The target was adenine phosphoribosyltransferase from Streptococcus pyogenes.

Target sequence: MDLTNYIASIKDYPKAGITFRDISPLMADGKAYSYAIREIAQYACDKDIDMVVGPEARGFIIGCPVAVELGIGFAPVRKPGKLPRDVVSADYEKEYGLDTLTMHADAIKPGQRVLIVDDLLATGGTVKATIEMIEKLGGIVAGCAFLIELEGLNGRHAIRNYDYKVLMQFPG

Starting minibinder sequence: VKKKKLLNLSPENLKVFGEVAQRFIAAADRDPDDEAAYQEFREAYQALRRAQGLPDDANFDAMFSQ

Here is the predicted structure of the unmutated complex.
């Protein structure tokens, strides 16, 4: 199945010079959605994954079905103030300073093997911050999986020392 | 190292989940603090798990606990 047939690309949205990659057609097609989830789960099935981790909001819609397919749990990554109880946090650089991500301090036990799942690998800032939090908790990042890589943003450099899978690639 | 057994989520179950996921993304894009949208998504995720014979995911429910 060619999943790129289920991605709507919207030029100059939300701003000039950006092409938005809309995954709504993929999610609306049960066969395409199932295929995408299965491809990620098949990538992960021999890695002894204990937990799937993904950032809000779009990482949830990919990562949660992957966790179901693998028969395991899902731990969310969210912006500060969104998770109750104790969290660990990590910052990553953006144009106007740092953004922060958090996850529960008890989400990962030392030695647990984690699959990180998101819809998009762009600059790699989000996945790098997520890796930092998992490793702070003593977890092992056994793989990373994404629907889409924006090749021109070179996010693969941020995860060059980690195993990863991408289902689709676009220039930018 | 043993391969995990895949549960083979049906396209039909994923389509139903996908309808909720699309509404969730639209709501979260409009208002990242729309807790009701996150609650609706949580319910759909747990329903998808139950359809596959899995227990509810307590980690995901913990997003909404104090």
């Amino acid at each position: 199945m060619d999943l790129t047939n289920y991605i709507a690309s919207i030029k100059d949205y939300p701003k000039a010079g950006i092409t938005f990659r809309d995954i709504s057609p993929l999610m609306a097609d049960g066969k395409a959605y199932s295929y995408a989830i299965r491809e990620i789960a098949q990538y992960a099935c021999d890695k002894d994954i204990d937990m799937v981790v993904g950032p809000e909001a779009r990482g949830f819609i990919i990562g949660c079905p992957v966790a179901v397919e693998l028969g395991i749990g899902f731990a969310p990554v969210r912006k500060p103030g969104k998770l109750p109880r104790d969290v660990v946090s990590a910052d990553y650089e953006k144009e106007y300073g740092l953004d922060t991500l958090t996850m529960h301090a008890d989400a990962i036990k030392p030695g647990q093997r984690v699959l990180i799942v998101d819809d998009l690998l762009a600059t790699g800032g989000t996945v790098k911050a997520t890796i930092e939090m998992i490793e702070k908790l003593g977890g092992i990042v056994a793989g990373c999986a994404f629907l889409i890589e924006l090749e021109g943003l070179n996010g693969r450099h941020a995860i060059r020392n980690y195993d990863y899978k991408v289902l689709m690639q676009f220039p930018g | 190292v043993k391969k995990k057994k895949l549960l083979n989520l049906s396209p039909e179950n994923l389509k139903v989940f996908g309808e909720v996921a699309q509404r969730f993304i639209a709501a979260a894009d409009r208002d990242p603090d729309d807790e009701a949208a996150y609650q609706e998504f949580r319910e759909a995720y747990q329903a998808l798990r139950r359809a596959q014979g899995l227990p509810d995911d307590a980690n995901f429910d913990a997003m909404f606990s104090q």

All structures and outcomes here came from computed predictions, and no affinity was measured.

Step 1 applied P11E, Y38W and N59M to the starting binder, the first reference, and the predicted outcome was a wash. In helix 1, Glu11 kept proline's contacts. In helix 2, Trp38 still lay against target Phe60 and Arg78 but lost tyrosine's hydrogen bond to target Glu56, while Met59 in helix 3 reached target Ala75 and Ala107. The reference stayed.

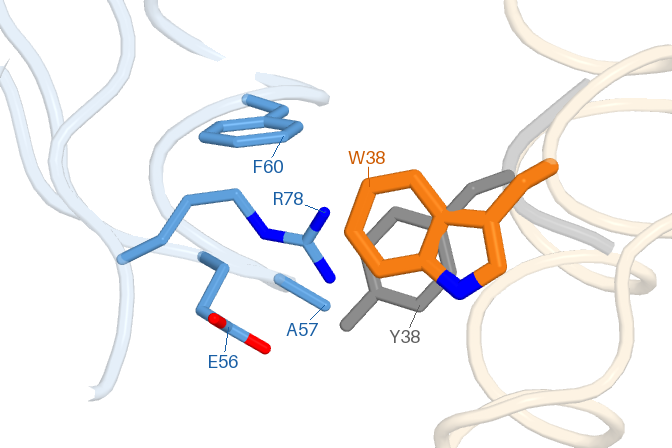
Y38W beside target Glu56, Phe60 and Arg78, with the old side chain gray, the new one orange and target residues blue. The close-ups each come from a single predicted structure, whose polar contacts are dashed; the discussion ignores those that don't recur across predictions.

In step 2, L14M, Q22V and S65E were a predicted gain for binding. Met14 kept leucine's contacts with target Tyr33, Ser34 and Pro65, and Val22 stayed on target Met27. Near the binder's C-terminus, Glu65 formed a salt bridge with target Arg85, and binder Glu35 formed another with target Arg78. Charge pairing may have helped, though no change was isolated. All three entered the reference.

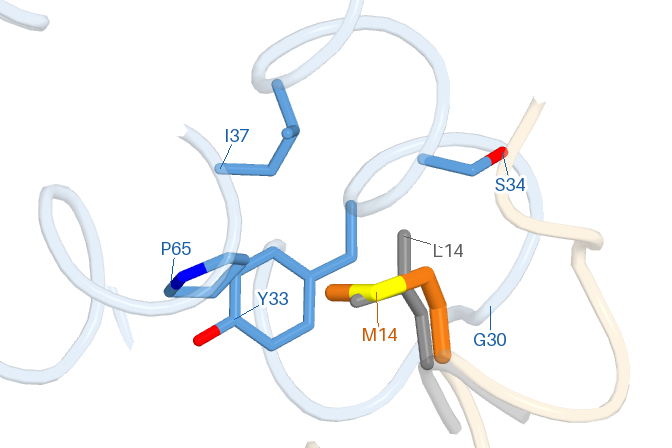
L14M beside target Tyr33, Ser34 and Pro65.

When N59M was applied alone in step 3, binding was predicted to strengthen slightly. Asparagine had only grazed the target, whereas Met59 rested on target Ala75 and Ala107. A flexible, nonpolar side chain probably suited these small hydrophobic residues better. The change was carried forward.

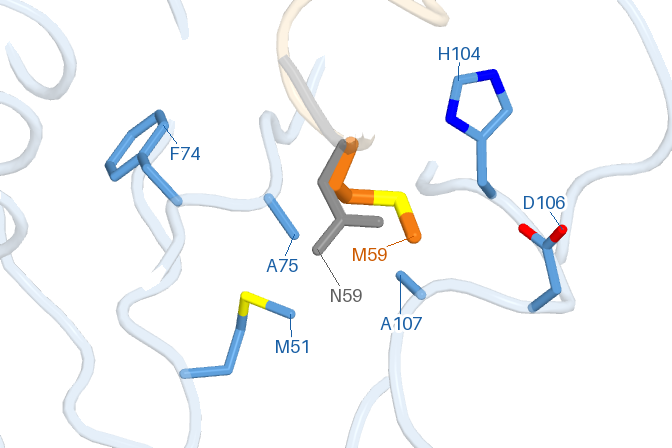
N59M beside target Met51, Ala75 and Ala107.

Step 4 set Y38W against the reference: predicted equivalent. Trp38 touched target Glu56, Phe60 and Arg78 without tyrosine's hydrogen bond, suggesting that aromatic packing could suffice here. Tyr38 was retained.

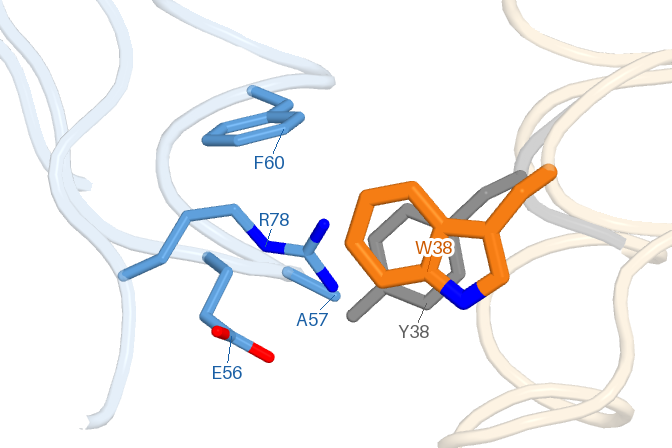
Y38W beside target Glu56, Phe60 and Arg78.

In step 5, D29V, P32L and D33T produced looser predicted binding than the reference. Asp29 in helix 1 and Asp33 in the following loop gave up salt bridges to target Arg58 and Lys82, respectively. Leu32 kept the backbone hydrogen bond to target Lys82 and added contact with target Lys79, apparently too little to replace two acids facing a basic patch. The set was dropped.

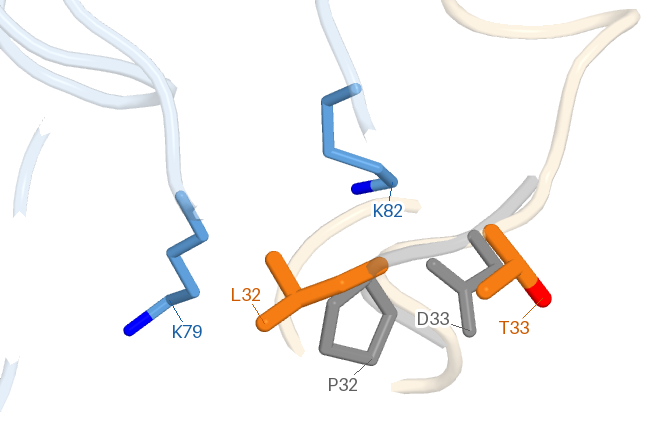
P32L and D33T beside target Lys79 and Lys82.

For L7R, N8F and M63L in step 6, the modelled outcome was a large loss. In the binder's N-terminal loop, positions 7 and 8 each lost a hydrogen bond to target Glu69, although Arg7 kept the backbone pairing. In helix 3, Leu63 touched target Leu83 but no longer reached target Phe60. Either site could have been responsible, and nothing was kept.

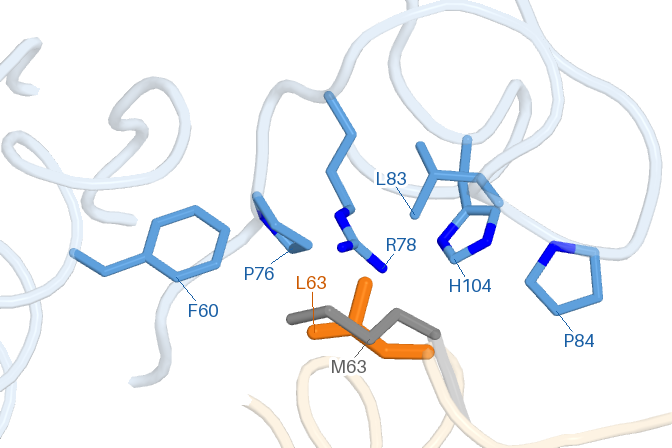
M63L beside target Phe60, Pro76, Arg78 and Leu83.

In step 7, K4R, L6M and R49W were a predicted loss for binding. Arg4 gained a salt bridge with target Asp50, and Met6 exchanged target Glu69 for target Arg38 and Cys45. In helix 2, Trp49 replaced arginine's hydrogen bond to the target Ile72 backbone with packing. That lost bond may have mattered, but the changes were not separated. The reference held.

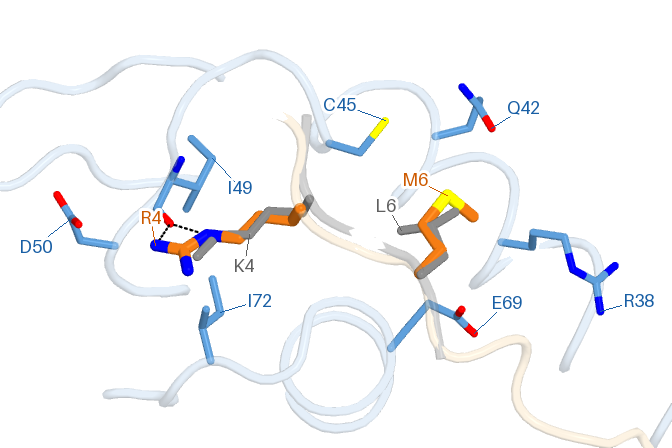
L6M and K4R beside target Arg38, Gln42, Cys45 and Asp50.

When K3V, D57F and A62Y were applied in step 8, binding was predicted to weaken greatly. Phe57, in the loop before helix 3, lay on target Met51, Gly73 and Phe74 but could not reproduce aspartate's hydrogen bond to the target Phe74 backbone. Val3 lost target Cys45, while Tyr62 settled against target Pro84 and Arg85. The added aromatic surface apparently did not repay the losses, and the set was discarded.

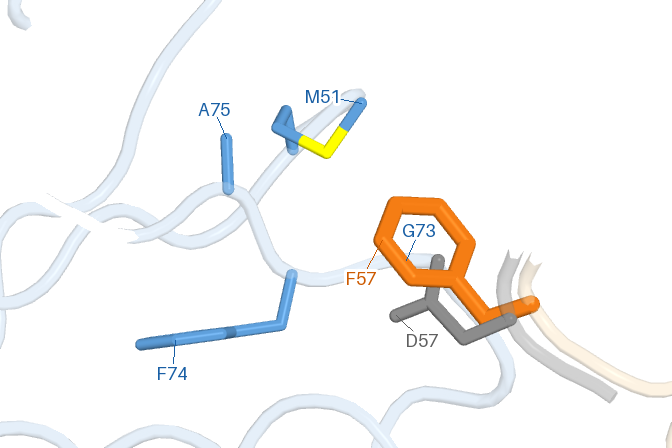
D57F beside target Met51, Gly73 and Phe74.

Step 9 set V1Q, K3H and L9I against the reference: predicted better. Gln1 lost valine's contact with target Asp46, and His3 kept lysine's partners. Ile9 sat on target Pro65, Val68 and Glu69 as leucine had, adding a backbone hydrogen bond to target Ser34. These small differences did not clearly explain the gain. The variant became the reference.

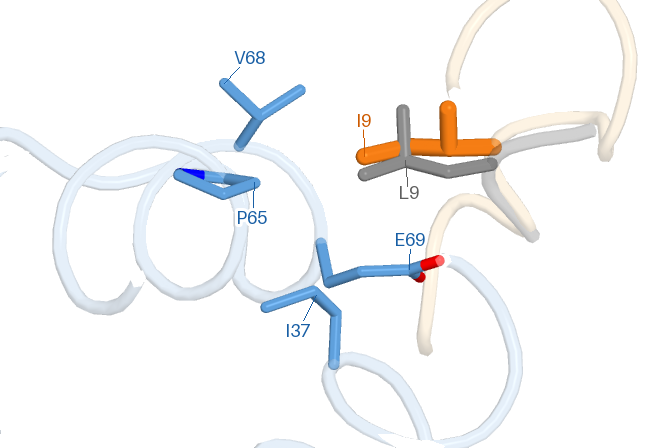
L9I beside target Pro65, Val68 and Glu69.

In step 10, K2R, N8G and P11D produced equivalent predicted binding. Arg2 and Asp11 formed salt bridges with target Asp48 and Arg38, respectively, and Gly8 preserved the backbone hydrogen bond to target Glu69. Binder Ile9 lost its bonds to target Ser34 and Arg38, perhaps offsetting the new pairs. None was carried forward.

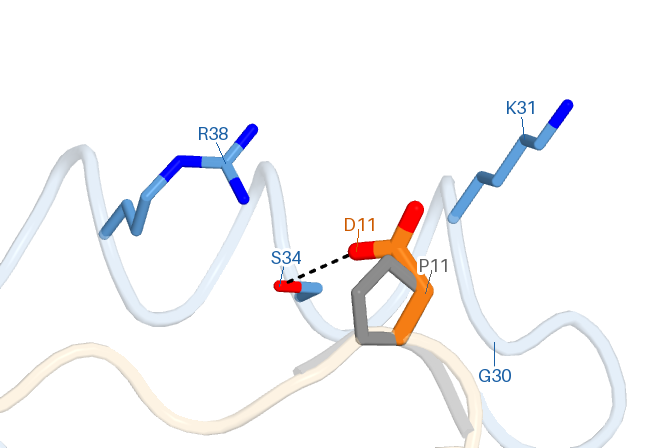
P11D beside target Lys31, Ser34 and Arg38.

The computed outcome for I9L in step 11 was a wash. Leucine covered the same patch at target Pro65 and Val68, without the bond to target Ser34. Either aliphatic residue seemed adequate, so L9I alone was unlikely to explain step 9. Ile9 stayed.

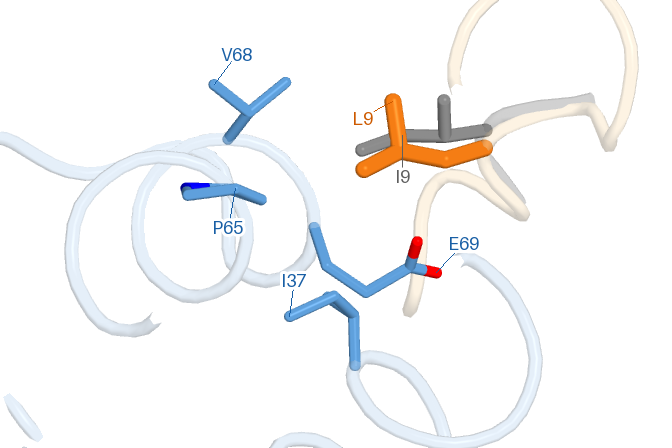
I9L beside target Pro65, Val68 and Glu69.

In step 12, H3K, L7F and M14L were binding-neutral in the prediction. Lys3 left target Cys45 and Asp46 for a salt bridge with target Asp48. Phe7 kept the backbone bonds to target Glu69 and spread onto target Leu70 and Gly71, while Leu14 traded target Pro65 for target Ile37. The exchanges brought no net benefit and were not kept.

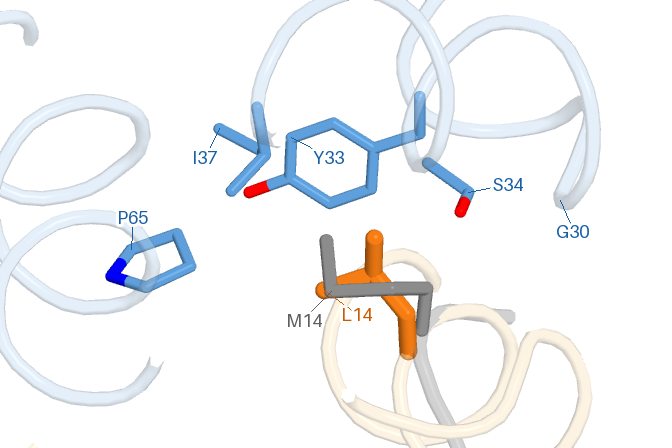
M14L beside target Tyr33, Ile37 and Pro65.

When I9K, P11Y and M59Y were applied in step 13, binding was predicted to weaken. Lys9 held none of isoleucine's contacts, plausibly because a charge was ill suited to target Pro65 and Val68. Tyr11 added target Gly30 and Ser34, but Tyr59 lost target Ala75, so position 9 could not take sole blame. The reference stood.

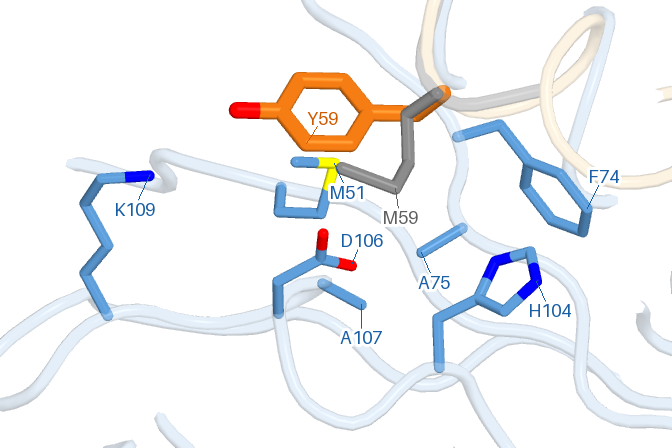
M59Y beside target Met51, Ala75 and Ala107.

Step 14 set M14Y against the reference: predicted equivalent. Tyr14 stayed on target Tyr33 and Ser34, swapped target Pro65 for target Ile37, and hydrogen-bonded to target Glu69. The site appeared to accept several large side chains. Met14 remained.

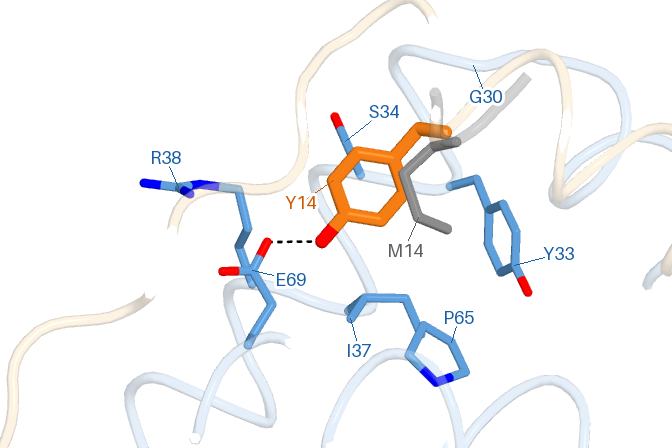
M14Y beside target Tyr33, Ile37 and Glu69.

In step 15, N8Q produced about the same modelled binding and was not kept. Both residues bonded to target Glu69 through their own backbone, which probably made the longer side chain unimportant.

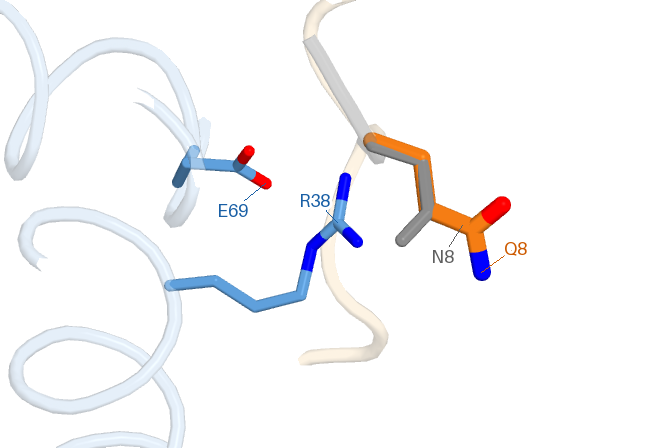
N8Q beside target Arg38 and Glu69.

For D33Q in step 16, the predicted outcome was a wash. The salt bridge to target Lys82 faded to a glancing contact, while binder Gln1 and Lys4 gained hydrogen bonds elsewhere. That bridge seemed dispensable alone, pointing to D29V, P32L or the combination as the cause in step 5. Asp33 stayed.

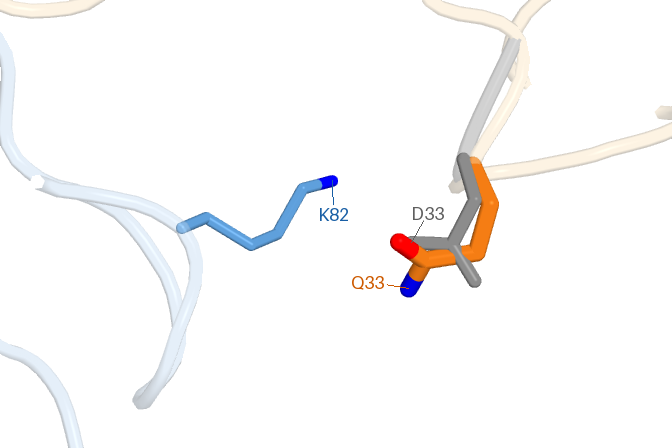
D33Q beside target Lys82.

In step 17, L54H was a slight predicted loss. Leucine, in the loop after helix 2, had covered target Val68 and Gly71, whereas histidine made no lasting contact. The more polar ring probably matched this nonpolar spot less well, and Leu54 was retained.

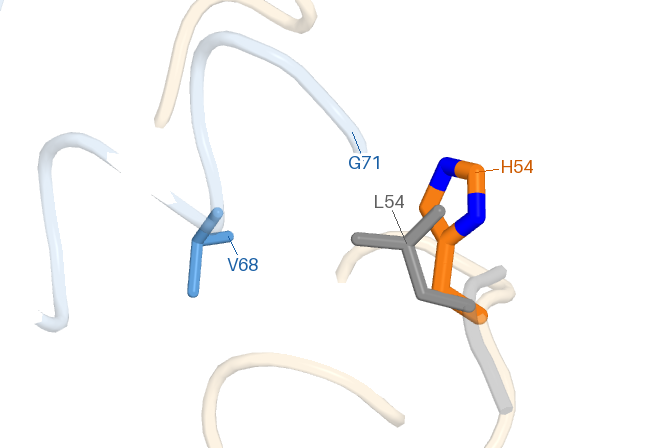
L54H beside target Val68 and Gly71.

When M63V was applied in step 18, binding was predicted to weaken. Methionine had spanned target Phe60, Pro76 and Arg78, while the shorter valine touched target Pro76 and Leu83. Leu63 had also missed target Phe60 in step 6, suggesting that the site needed a long, unbranched side chain. Met63 stayed.

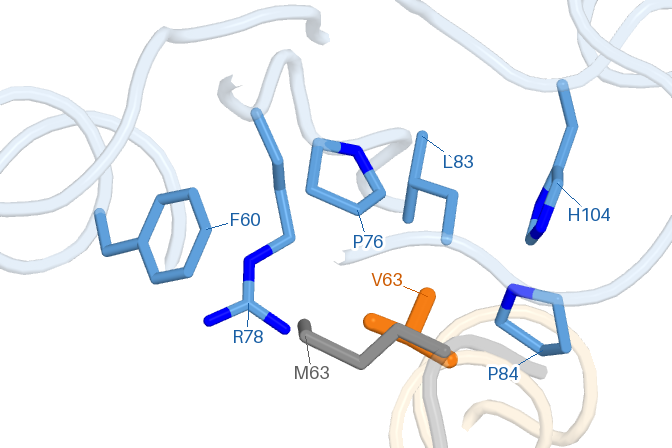
M63V beside target Phe60, Pro76, Arg78 and Leu83.

Step 19 set K2T, N8H and L54Y against the reference: predicted equivalent. Position 2 went from marginal contact to none that persisted. His8 hydrogen-bonded to target Arg38 and Glu69, but binder Leu7 lost its bonds to the latter, possibly an even trade. Tyr54 kept leucine's contacts, suggesting that a ring could fit there. The reference was unchanged.

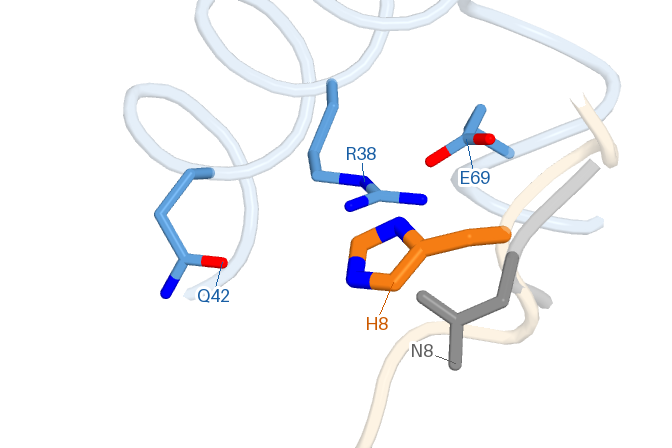
N8H beside target Arg38, Gln42 and Glu69.

The best design overall was the step 9 variant, carrying V1Q, K3H, L9I, L14M, Q22V, N59M and S65E. Its predicted binding was far better than that of the start, and its interface was modelled with confidence.

Final sequence: QKHKKLLNISPENMKVFGEVAVRFIAAADRDPDDEAAYQEFREAYQALRRAQGLPDDAMFDAMFEQ

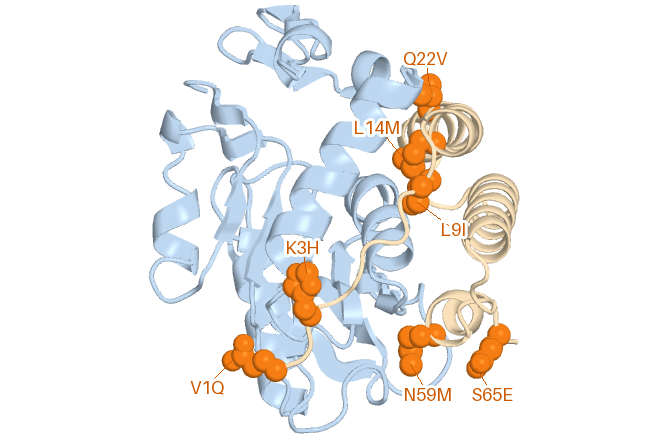
The final complex, with the target pale blue, the binder pale orange and side chains that differ from the start as orange spheres.

The predictions favored a hydrophobic center with polar contacts around it. Binder Phe17, Phe24, Ile25, Phe41, Tyr45, Leu48 and Phe60 covered the target helix bearing Phe60, Ile61, Cys64, Pro65 and Val68, although none was varied. Around that center, the predictions favored methionine at binder positions 63 and, more mildly, 59, and accepted isoleucine or leucine at 9, leucine or tyrosine at 54, tyrosine or tryptophan at 38, and several large residues at 14.

On the weaker evidence of grouped changes, the predictions favored acids at binder positions 29 and 65, facing target Arg58 and Arg85, along with binder Arg49 and Asp57 for hydrogen bonds to the target backbone. They disfavored valine at 63, histidine at 54 (slightly), and combinations that put a charge at 9 or replaced the polar anchors at 29, 49 or 57 with hydrophobic residues. Extra salt bridges near the binder's N-terminus brought no predicted gain in the combinations tried.